# Mutating an antibody Fv against the TrfB transcriptional repressor

The target, a bacterial TrfB transcriptional repressor protein domain-containing protein: MTEKQFEALAKLIRLRGGVSQEAARLVLVEGRQQVEVAAVLNTTPQAVANVIRRCKTAIELAKTVSDEPDER

The starting Fv, numbered sequentially along each chain: VH: QVQLVESGPALVKPTQTLTLTCSFSGFSLSTGGVYVSWIRQPPGKALEWLALIEHDDYKIYSSSLKTRLTISKDTSKSQVVLTMTNMDPVDTATYYCAREYYEDDDDPIPFDLWGRGTLVTVSS VL: QPVLTQPPSASGTPGQRVTISCSGSSSNIDLYGASWYQQVPGTAPKLLIYGNNKRPSGVPDRFSGSKSATSASLAISGLQSEDEADYYCAALDLSLGGLVVFGGGTKLTVL

In silico complex, binder last:
Amino acid sequence: MTEKQFEALAKLIRLRGGVSQEAARLVLVEGRQQVEVAAVLNTTPQAVANVIRRCKTAIELAKTVSDEPDER
Amino acid sequence: QVQLVESGPALVKPTQTLTLTCSFSGFSLSTGGVYVSWIRQPPGKALEWLALIEHDDYKIYSSSLKTRLTISKDTSKSQVVLTMTNMDPVDTATYYCAREYYEDDDDPIPFDLWGRGTLVTVSS
Amino acid sequence: QPVLTQPPSASGTPGQRVTISCSGSSSNIDLYGASWYQQVPGTAPKLLIYGNNKRPSGVPDRFSGSKSATSASLAISGLQSEDEADYYCAALDLSLGGLVVFGGGTKLTVL
Repeated sequence: MTEKQFEALAKLIRLRGGVSQEAARLVLVEGRQQVEVAAVLNTTPQAVANVIRRCKTAIELAKTVSDEPDER
Repeated sequence: QVQLVESGPALVKPTQTLTLTCSFSGFSLSTGGVYVSWIRQPPGKALEWLALIEHDDYKIYSSSLKTRLTISKDTSKSQVVLTMTNMDPVDTATYYCAREYYEDDDDPIPFDLWGRGTLVTVSS
Repeated sequence: QPVLTQPPSASGTPGQRVTISCSGSSSNIDLYGASWYQQVPGTAPKLLIYGNNKRPSGVPDRFSGSKSATSASLAISGLQSEDEADYYCAALDLSLGGLVVFGGGTKLTVL
């Protein structure tokens, strides 16, 4: 995703510029591996996984609201 | 110390517009990490969240009341203002302002500080 | 009706352990957990628990919180007469665009 999309997502899920927000950005915008990100930011893989789960759930909820089913 | 104090009219007539001011000290909205929210409580009833505002003017309103609510801030005066239009007797409540504070995005500290509340009665 | 469901009342005797439930959903408690507030009648609410299980300074360790999937629980061990109050849970809800939602409240009576 783009930096601007990530900034909007961060506001929606109430991320406030801490380690969790930077971890999510490195994974979702830069495409880095969660374990690598946890090591770089001196946090746990579980903390990174938790924030990524919040992000992905918010994206899925937004898709459900905006997406229309394909006609077959 | 760190505190919030609500001020505004104690009595409002139906259809009038309510304006409430939250004056705070000991913290700032000029940088990130803090929200201020308004929450109300009708006598003998549950808490109801109304709106919030953060330092960059990001605002969220209760979905059921959003057409009647406006929240704004004056950072230089350490104030947050809530306006609620078309008041009705069912809007009689104690109105609180409260702080939400963030040290860690994974575990925000929601409403760690509350004002004493101000009772607003809506009556003819 | 509140998005988060609490029992309207609870009771116990001094020294007992009581629990108060807060039932939510996959769009609120499952993602963010819950916070808990104590409100003594005639006063403003006071934060008891945040981040599901963390206590702010000054809150006794006999107050504890937990979460399981879409539900949260507040536990009060060693119940005391001053614990008689209203208790509210709260959470963010993503399906409502990141709104804060409160439970309906639980009146705790100490017998």

All structures here are computed, so every effect on binding is a prediction rather than a measurement.

## VL L31I and L92D

VL Leu31 in CDR-L1 rests on target Thr57 and makes a backbone hydrogen bond with target Arg54, while VL Leu92 in CDR-L3 lies against target Arg14. Would the binder be expected to bind better or worse after L31I and L92D?

Worse, apparently. The candidate has no reliable docked structure. Aspartate could pair with arginine, but it may sacrifice useful nonpolar contact.

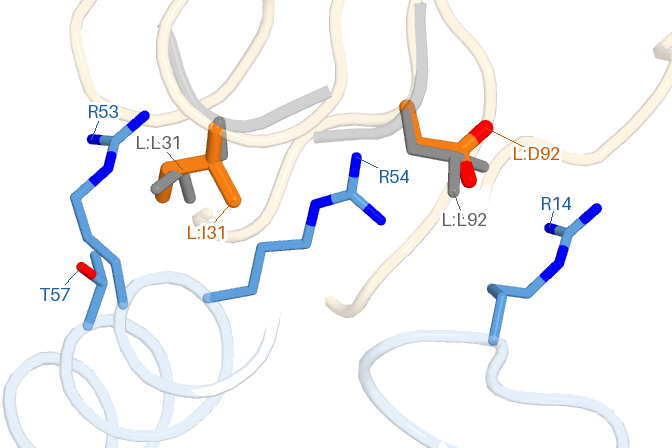
VL L31I and L92D, overlaid on the earlier pose near target Arg14, Arg53, Arg54 and Thr57, with old side chains gray, new ones orange and target residues blue. Throughout, dashed lines are the polar contacts of just the one model drawn; the discussion ignores those that don't recur across predictions.

## VH Y35F, Y58I and Y102G

VH Tyr35 hydrogen-bonds to target Arg16, VH Tyr58 leans on target Lys11, and VH Tyr102 hydrogen-bonds to target Arg14. Tyr35 and Tyr102 also pack against that Arg16. Is replacing all three a predicted gain, loss or wash?

A loss, with no dependable pose. Removing the hydroxyls and much of the ring surface probably leaves the target's basic side chains poorly supported.

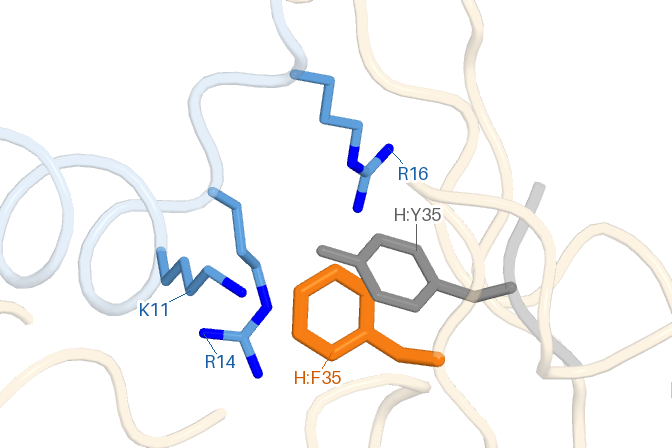
VH Y35F beside target Lys11, Arg14 and Arg16.

## VH Y35N and D104H, VL L92D

VH Tyr35 engages target Arg16, VH Asp104 in CDR-H3 grazes target Ser20, and VL Leu92 contacts target Arg14. In which direction does predicted binding move with these mutations?

Downward, and the placement is uncertain. L92D has now appeared in two weaker candidates, though never alone.

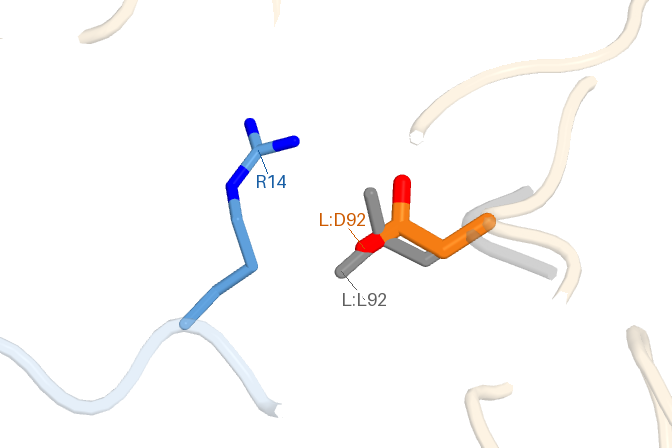
VL L92D, overlaid on the earlier pose beside target Arg14.

## VL D30P, L31I and Y32W

In CDR-L1, Asp30 forms a salt bridge with target Arg53, Leu31 meets target Arg54 and Thr57, and Tyr32 contacts target Ile13 and Arg54. How does rewriting this stretch change modelled binding?

It erodes binding, and no convincing complex emerges. Proline cannot keep the salt bridge and may distort the loop, while tryptophan may crowd it.

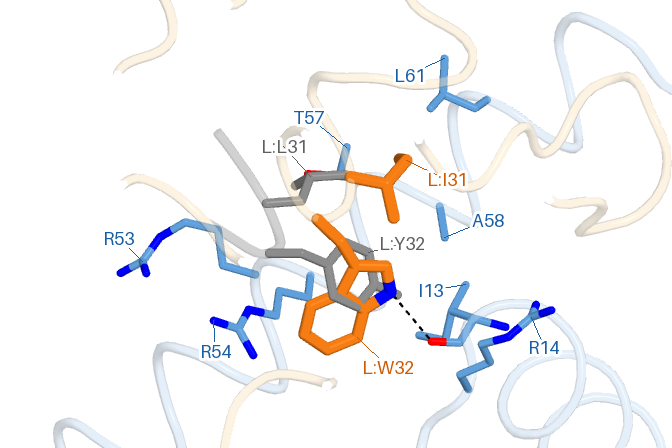
VL Y32W and L31I near target Ile13, Arg14, Arg53, Arg54 and Thr57.

## VH Y35E and I60Y

VH Tyr35 in CDR-H1 holds target Arg16, while VH Ile60 in CDR-H2 only brushes target Arg14. Should this pair of mutations be avoided?

No, it boosts predicted binding, and the candidate becomes the parent sequence. VH Glu35 forms salt bridges with both arginines, and VH Glu54 also reaches target Arg14. VH Tyr60 packs against that arginine and hydrogen-bonds to the backbone of target Lys11. Complementary charge and added ring surface could each contribute.

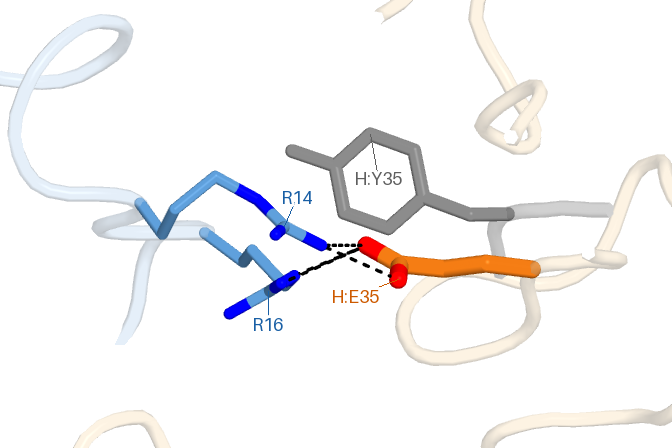
VH Y35E with target Arg14 and Arg16.

## VH D105Q, VL Y32F

VH Asp105 lies against target Leu15. VL Tyr32 packs on target Arg54 and hydrogen-bonds to the backbone of target Ile13. Should we expect better or worse binding after D105Q and Y32F?

Better, and both mutations enter the parent sequence. VH Gln105 settles against target Arg16 and Gly18, and VH Asp106 gains a hydrogen bond to the backbone of target Val19. VL Phe32 gives up its hydrogen bond but packs on target Ile13 and Arg54. Neutral glutamine may help the very acidic CDR-H3 fit this target loop.

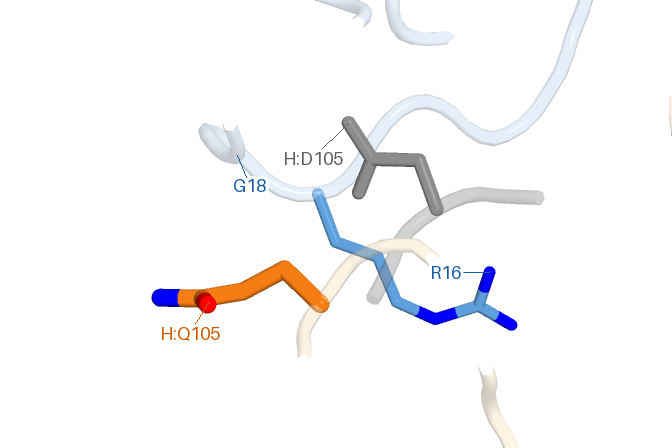
VH D105Q near target Arg16 and Gly18, with the old binder overlaid on the new pose.

## VL L92F and L99I

VL Leu92 rests on target Arg14, and VL Leu99 has no lasting contact. Do these mutations predict a gain, loss or wash?

A loss. VL Phe92 keeps the contact and VL Ile99 adds none, while VH Tyr60 loses its hold on target Lys11 and Arg14. Rearrangement around the arginines may matter, but the contacts give no clear explanation.

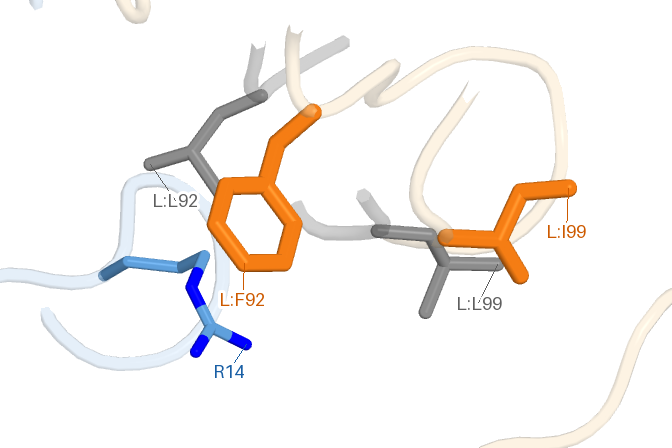
VL L92F and L99I beside target Arg14.

## VH Y60A, VL L31E

VH Tyr60 hydrogen-bonds to target Arg14 and the Lys11 backbone, and VL Leu31 packs against target Arg54 and Thr57. Which way does computed binding go with Y60A and L31E?

Sharply downward, with no trustworthy pose. Alanine cannot replace the ring or its hydroxyl, and glutamate may suit the packing site poorly despite the nearby arginines.

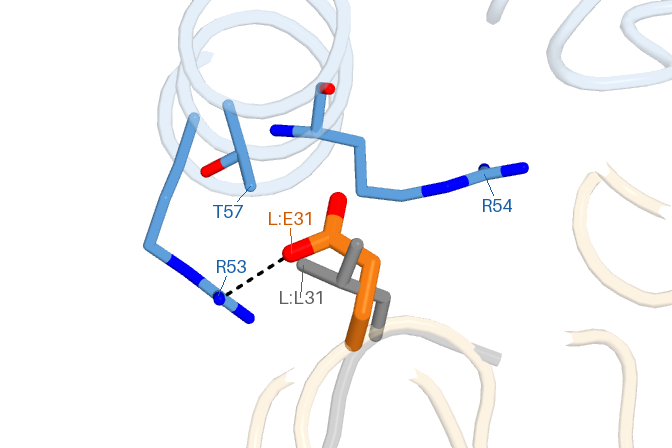
VL L31E near target Arg53, Arg54 and Thr57.

## VH Q105D, VL G98L

VH Gln105 lies on target Arg16 and Gly18, while VL Gly98 skims target Leu12 and Arg14. What do Q105D and G98L do to predicted binding?

They erode it severely, leaving the docking unresolved. Aspartate returns charge to an already acidic loop, and leucine may be too bulky for the glycine site.

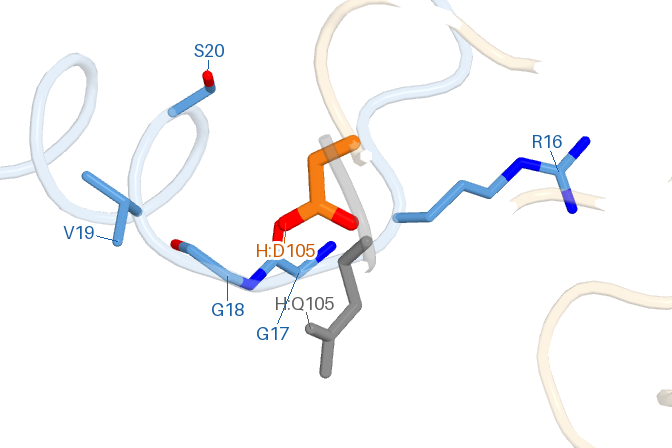
VH Q105D beside target Arg16 through Ser20.

## VL D30Y and G98A

VL Asp30 holds target Arg53 through a salt bridge and a backbone hydrogen bond, and VL Gly98 makes only glancing contact. Are these mutations best avoided?

Yes, predicted binding drops. VL Ala98 packs against target Arg14, but VL Tyr30 hardly reaches target Arg53 and Thr57. The lost charge pair probably outweighs the added packing.

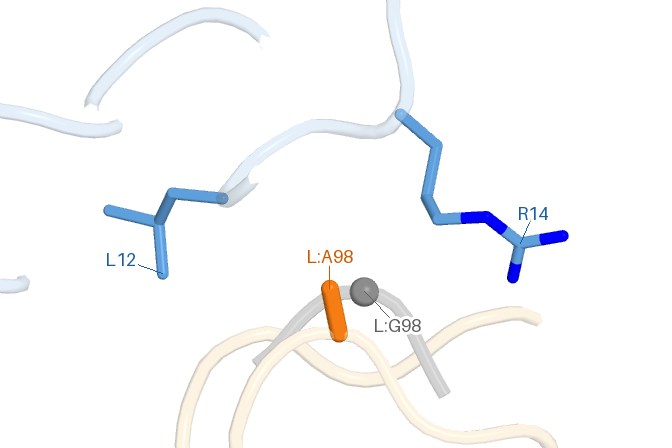
VL G98A near target Leu12 and Arg14.

## VL L92F, L94M and S95L

In CDR-L3, Leu92 meets target Arg14, Leu94 contacts target Leu12, Thr57, Ala58 and Leu61, and Ser95 has no stable partner. Would modelled binding be better or worse with all three changed?

Better, making this the parent sequence. VL Met94 covers target Ala58, Leu61 and Ala62, and VL Leu95 reaches target Leu61 and Val65. VL Phe92 stays on target Arg14, although VH Tyr60 loses contacts. L92F also appeared in a weaker candidate, so wider coverage of the hydrophobic helix face is the likelier explanation.

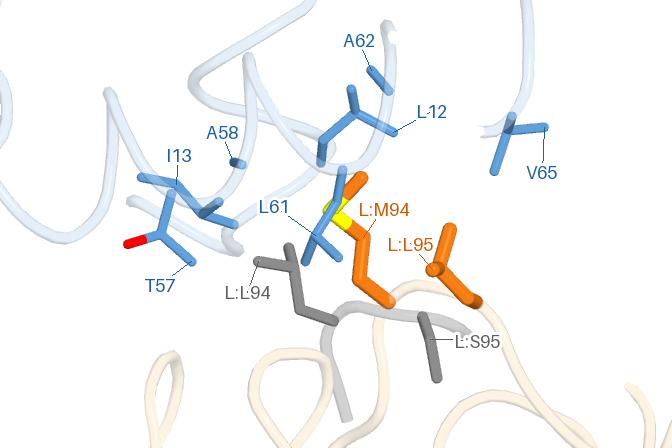
VL L94M and S95L near target Leu12, Ala58, Leu61, Ala62 and Val65.

## VH Y102N and I109S, VL G98N

VH Tyr102 packs against and hydrogen-bonds to target Arg16. Neither VH Ile109 nor VL Gly98 holds a consistent contact. Is the prediction for this trio a gain, loss or wash?

A gain, and all three join the parent sequence. VH Asn102 and Asp104 make backbone hydrogen bonds with target Arg16, and VH Gln105 bonds to that residue's backbone. VH Ser109 only grazes it, and VL Asn98 stays unengaged. Smaller side chains may let CDR-H3 close around the arginine, offsetting its lost salt bridge to VH Glu35.

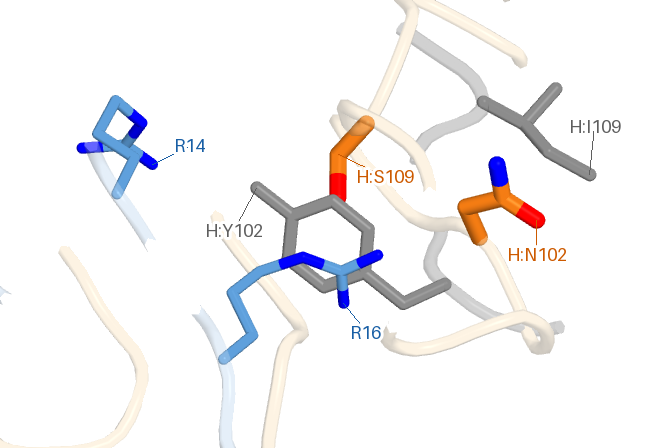
VH Y102N and I109S with target Arg14 and Arg16.

## VH S109D, VL S27Y and L95E

VH Ser109 brushes target Arg16, VL Ser27 brushes target Leu61, and VL Leu95 packs on target Leu61 and Val65. In which direction do these mutations shift predicted binding?

Steeply downward. VH Asp109 gains a salt bridge to target Arg16 and VL Tyr27 packs on target Leu61, but VL Glu95 disengages and VH Gln105 loses its hydrogen bond. A charge probably suits the hydrophobic patch poorly, and the new salt bridge may disturb CDR-H3.

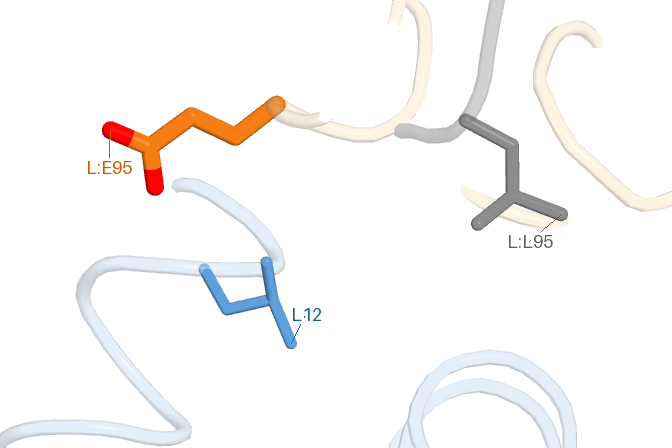
VL L95E near target Leu12, with the old binder overlaid on the new pose.

## VH E35D and D106T, VL M94L

VH Glu35 pairs with target Arg14. VH Asp106 lies on target Gly18 and Val19, hydrogen-bonding to the Val19 and Ser20 backbone. VL Met94 spans target Leu12, Ala58, Leu61 and Ala62. How do these substitutions affect computed binding?

They weaken it. VH Asp35 bridges target Arg14 and Arg16, but VH Thr106 lets go and VL Leu94 misses target Ala62. VH residues 102, 104 and 105 also lose their hydrogen bonds to target Arg16, suggesting that VH Asp106 anchors the loop.

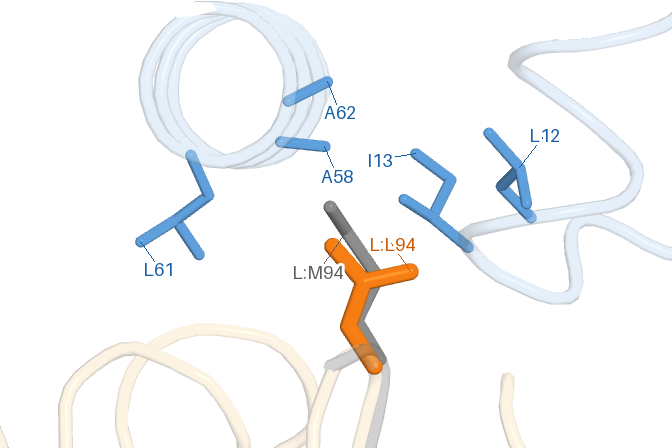
VL M94L among target Leu12, Ile13, Ala58, Leu61 and Ala62.

## VH G33A, Y60W and D106Y

VH Gly33 skims target Arg16, VH Tyr60 now only grazes target Lys11 and Arg14, and VH Asp106 grips the backbone of target Val19 and Ser20. Should this combination be avoided?

Yes, predicted binding falls a long way. VH Ala33 gains a backbone hydrogen bond with target Arg16, and VH Trp60 makes little contact. VH Tyr106 moves to target Asn50, Val51 and Arg54, while the CDR-H3 backbone loses its bonds to target Arg16. This again points to VH Asp106, without isolating it.

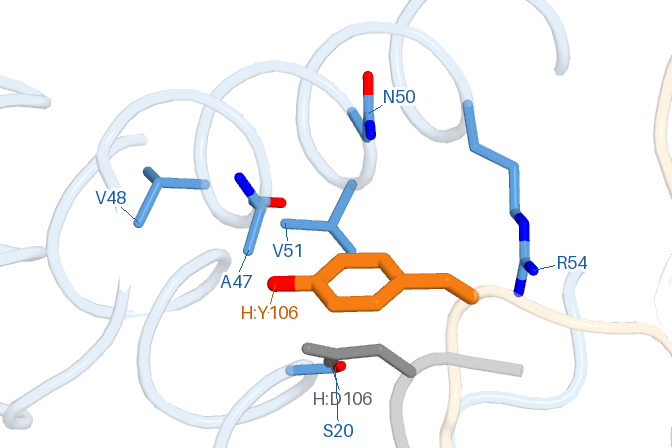
VH D106Y near target Ser20, Asn50, Val51 and Arg54, with the old binder overlaid on the new pose.

## VH E35Y, VL F32Y

VH Glu35 forms a salt bridge with target Arg14, and VL Phe32 packs against target Ile13 and Arg14. Would restoring both starting tyrosines make predicted binding better or worse?

Far worse. VL Tyr32 keeps the packing and adds a hydrogen bond to the backbone of target Leu12. However, VH Tyr35 scarcely meets target Arg14, and VH Glu54 loses its salt bridge there too. That arginine probably needs its acidic partners.

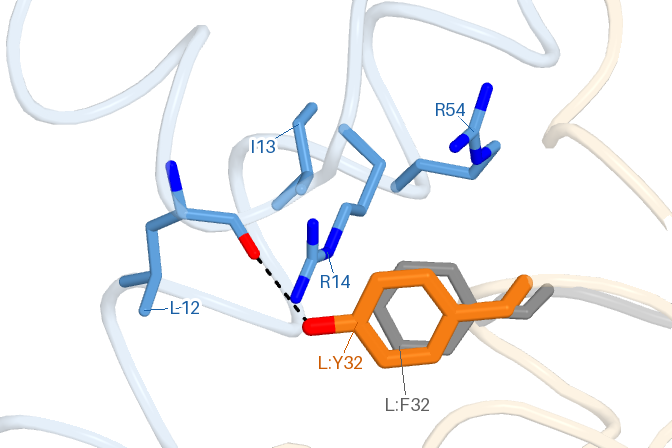
VL F32Y near target Leu12, Ile13, Arg14 and Arg54.

## VH D104Y, VL D30Y

VH Asp104 makes a backbone hydrogen bond with target Arg16, and VL Asp30 pairs with target Arg53. Is swapping both for tyrosine a modelled gain, loss or wash?

A heavy loss. VH Tyr104 has no persistent contact, and VH Gln105 and Asp107 lose their bonds to target Arg16. VL Tyr30 packs on target Arg53 and Thr57 but cannot supply a salt bridge. Both polar attachments probably matter.

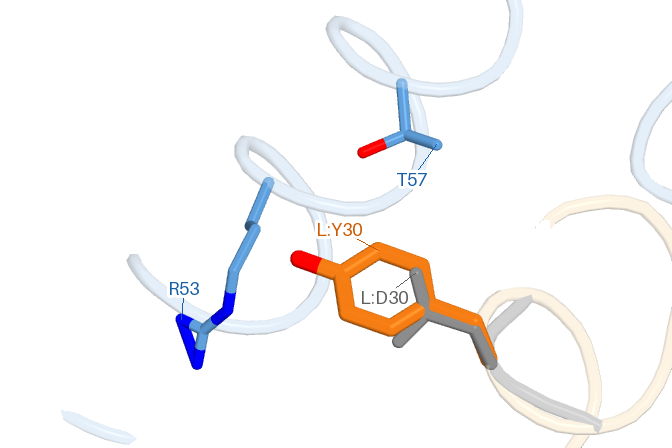
VL D30Y beside target Arg53 and Thr57.

## What the predictions favor

The best design is the candidate that introduces VH Y102N and I109S with VL G98N. It also carries VH Y35E, I60Y and D105Q, and VL Y32F, L92F, L94M and S95L. Its interface is modelled with confidence, and its predicted binding far exceeds that of the starting Fv.

Its sequence: VH: QVQLVESGPALVKPTQTLTLTCSFSGFSLSTGGVEVSWIRQPPGKALEWLALIEHDDYKYYSSSLKTRLTISKDTSKSQVVLTMTNMDPVDTATYYCAREYNEDQDDPSPFDLWGRGTLVTVSS VL: QPVLTQPPSASGTPGQRVTISCSGSSSNIDLFGASWYQQVPGTAPKLLIYGNNKRPSGVPDRFSGSKSATSASLAISGLQSEDEADYYCAAFDMLLGNLVVFGGGTKLTVL

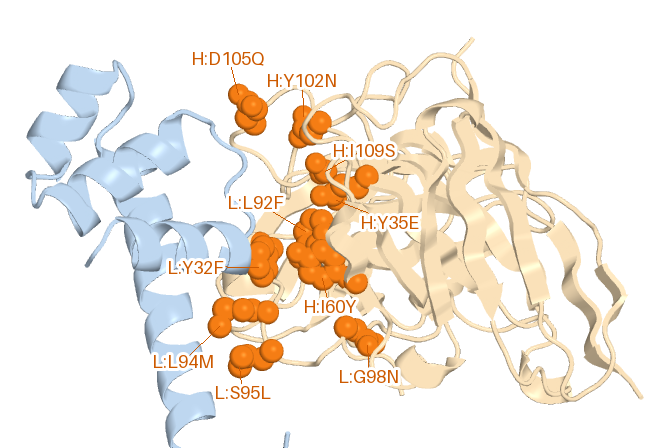
The final complex, with the target pale blue, the binder pale orange and side chains that differ from the start as orange spheres.

Because the mutations come in groups, individual preferences remain inferences. Around target Lys11 and Arg14, the predictions favor glutamates at VH 35 and 54, with aromatic or nonpolar packing from VH Tyr58 and VL Phe32, Phe92 and Leu99. Target Arg16 through Ser20 suits a polar CDR-H3 that hydrogen-bonds largely through backbone groups, with Asn102, Asp104, neutral Gln105, Asp106 and Asp107.

On the helical surface, target Arg53 favors aspartate at VL 30, and target Arg54 and Thr57 favor leucine at VL 31. The hydrophobic patch of target Leu12, Ala58, Leu61, Ala62 and Val65 suits VL Met94 and Leu95.

The predictions argue against acids at VL 31, 92 and 95, and against trading VH Glu35, Asp104, Asp106 or VL Asp30 for tyrosine. Even on this arginine-rich target, an extra salt bridge is not expected to pay off if it comes at the cost of hydrophobic packing or the CDR-H3 hydrogen bonds.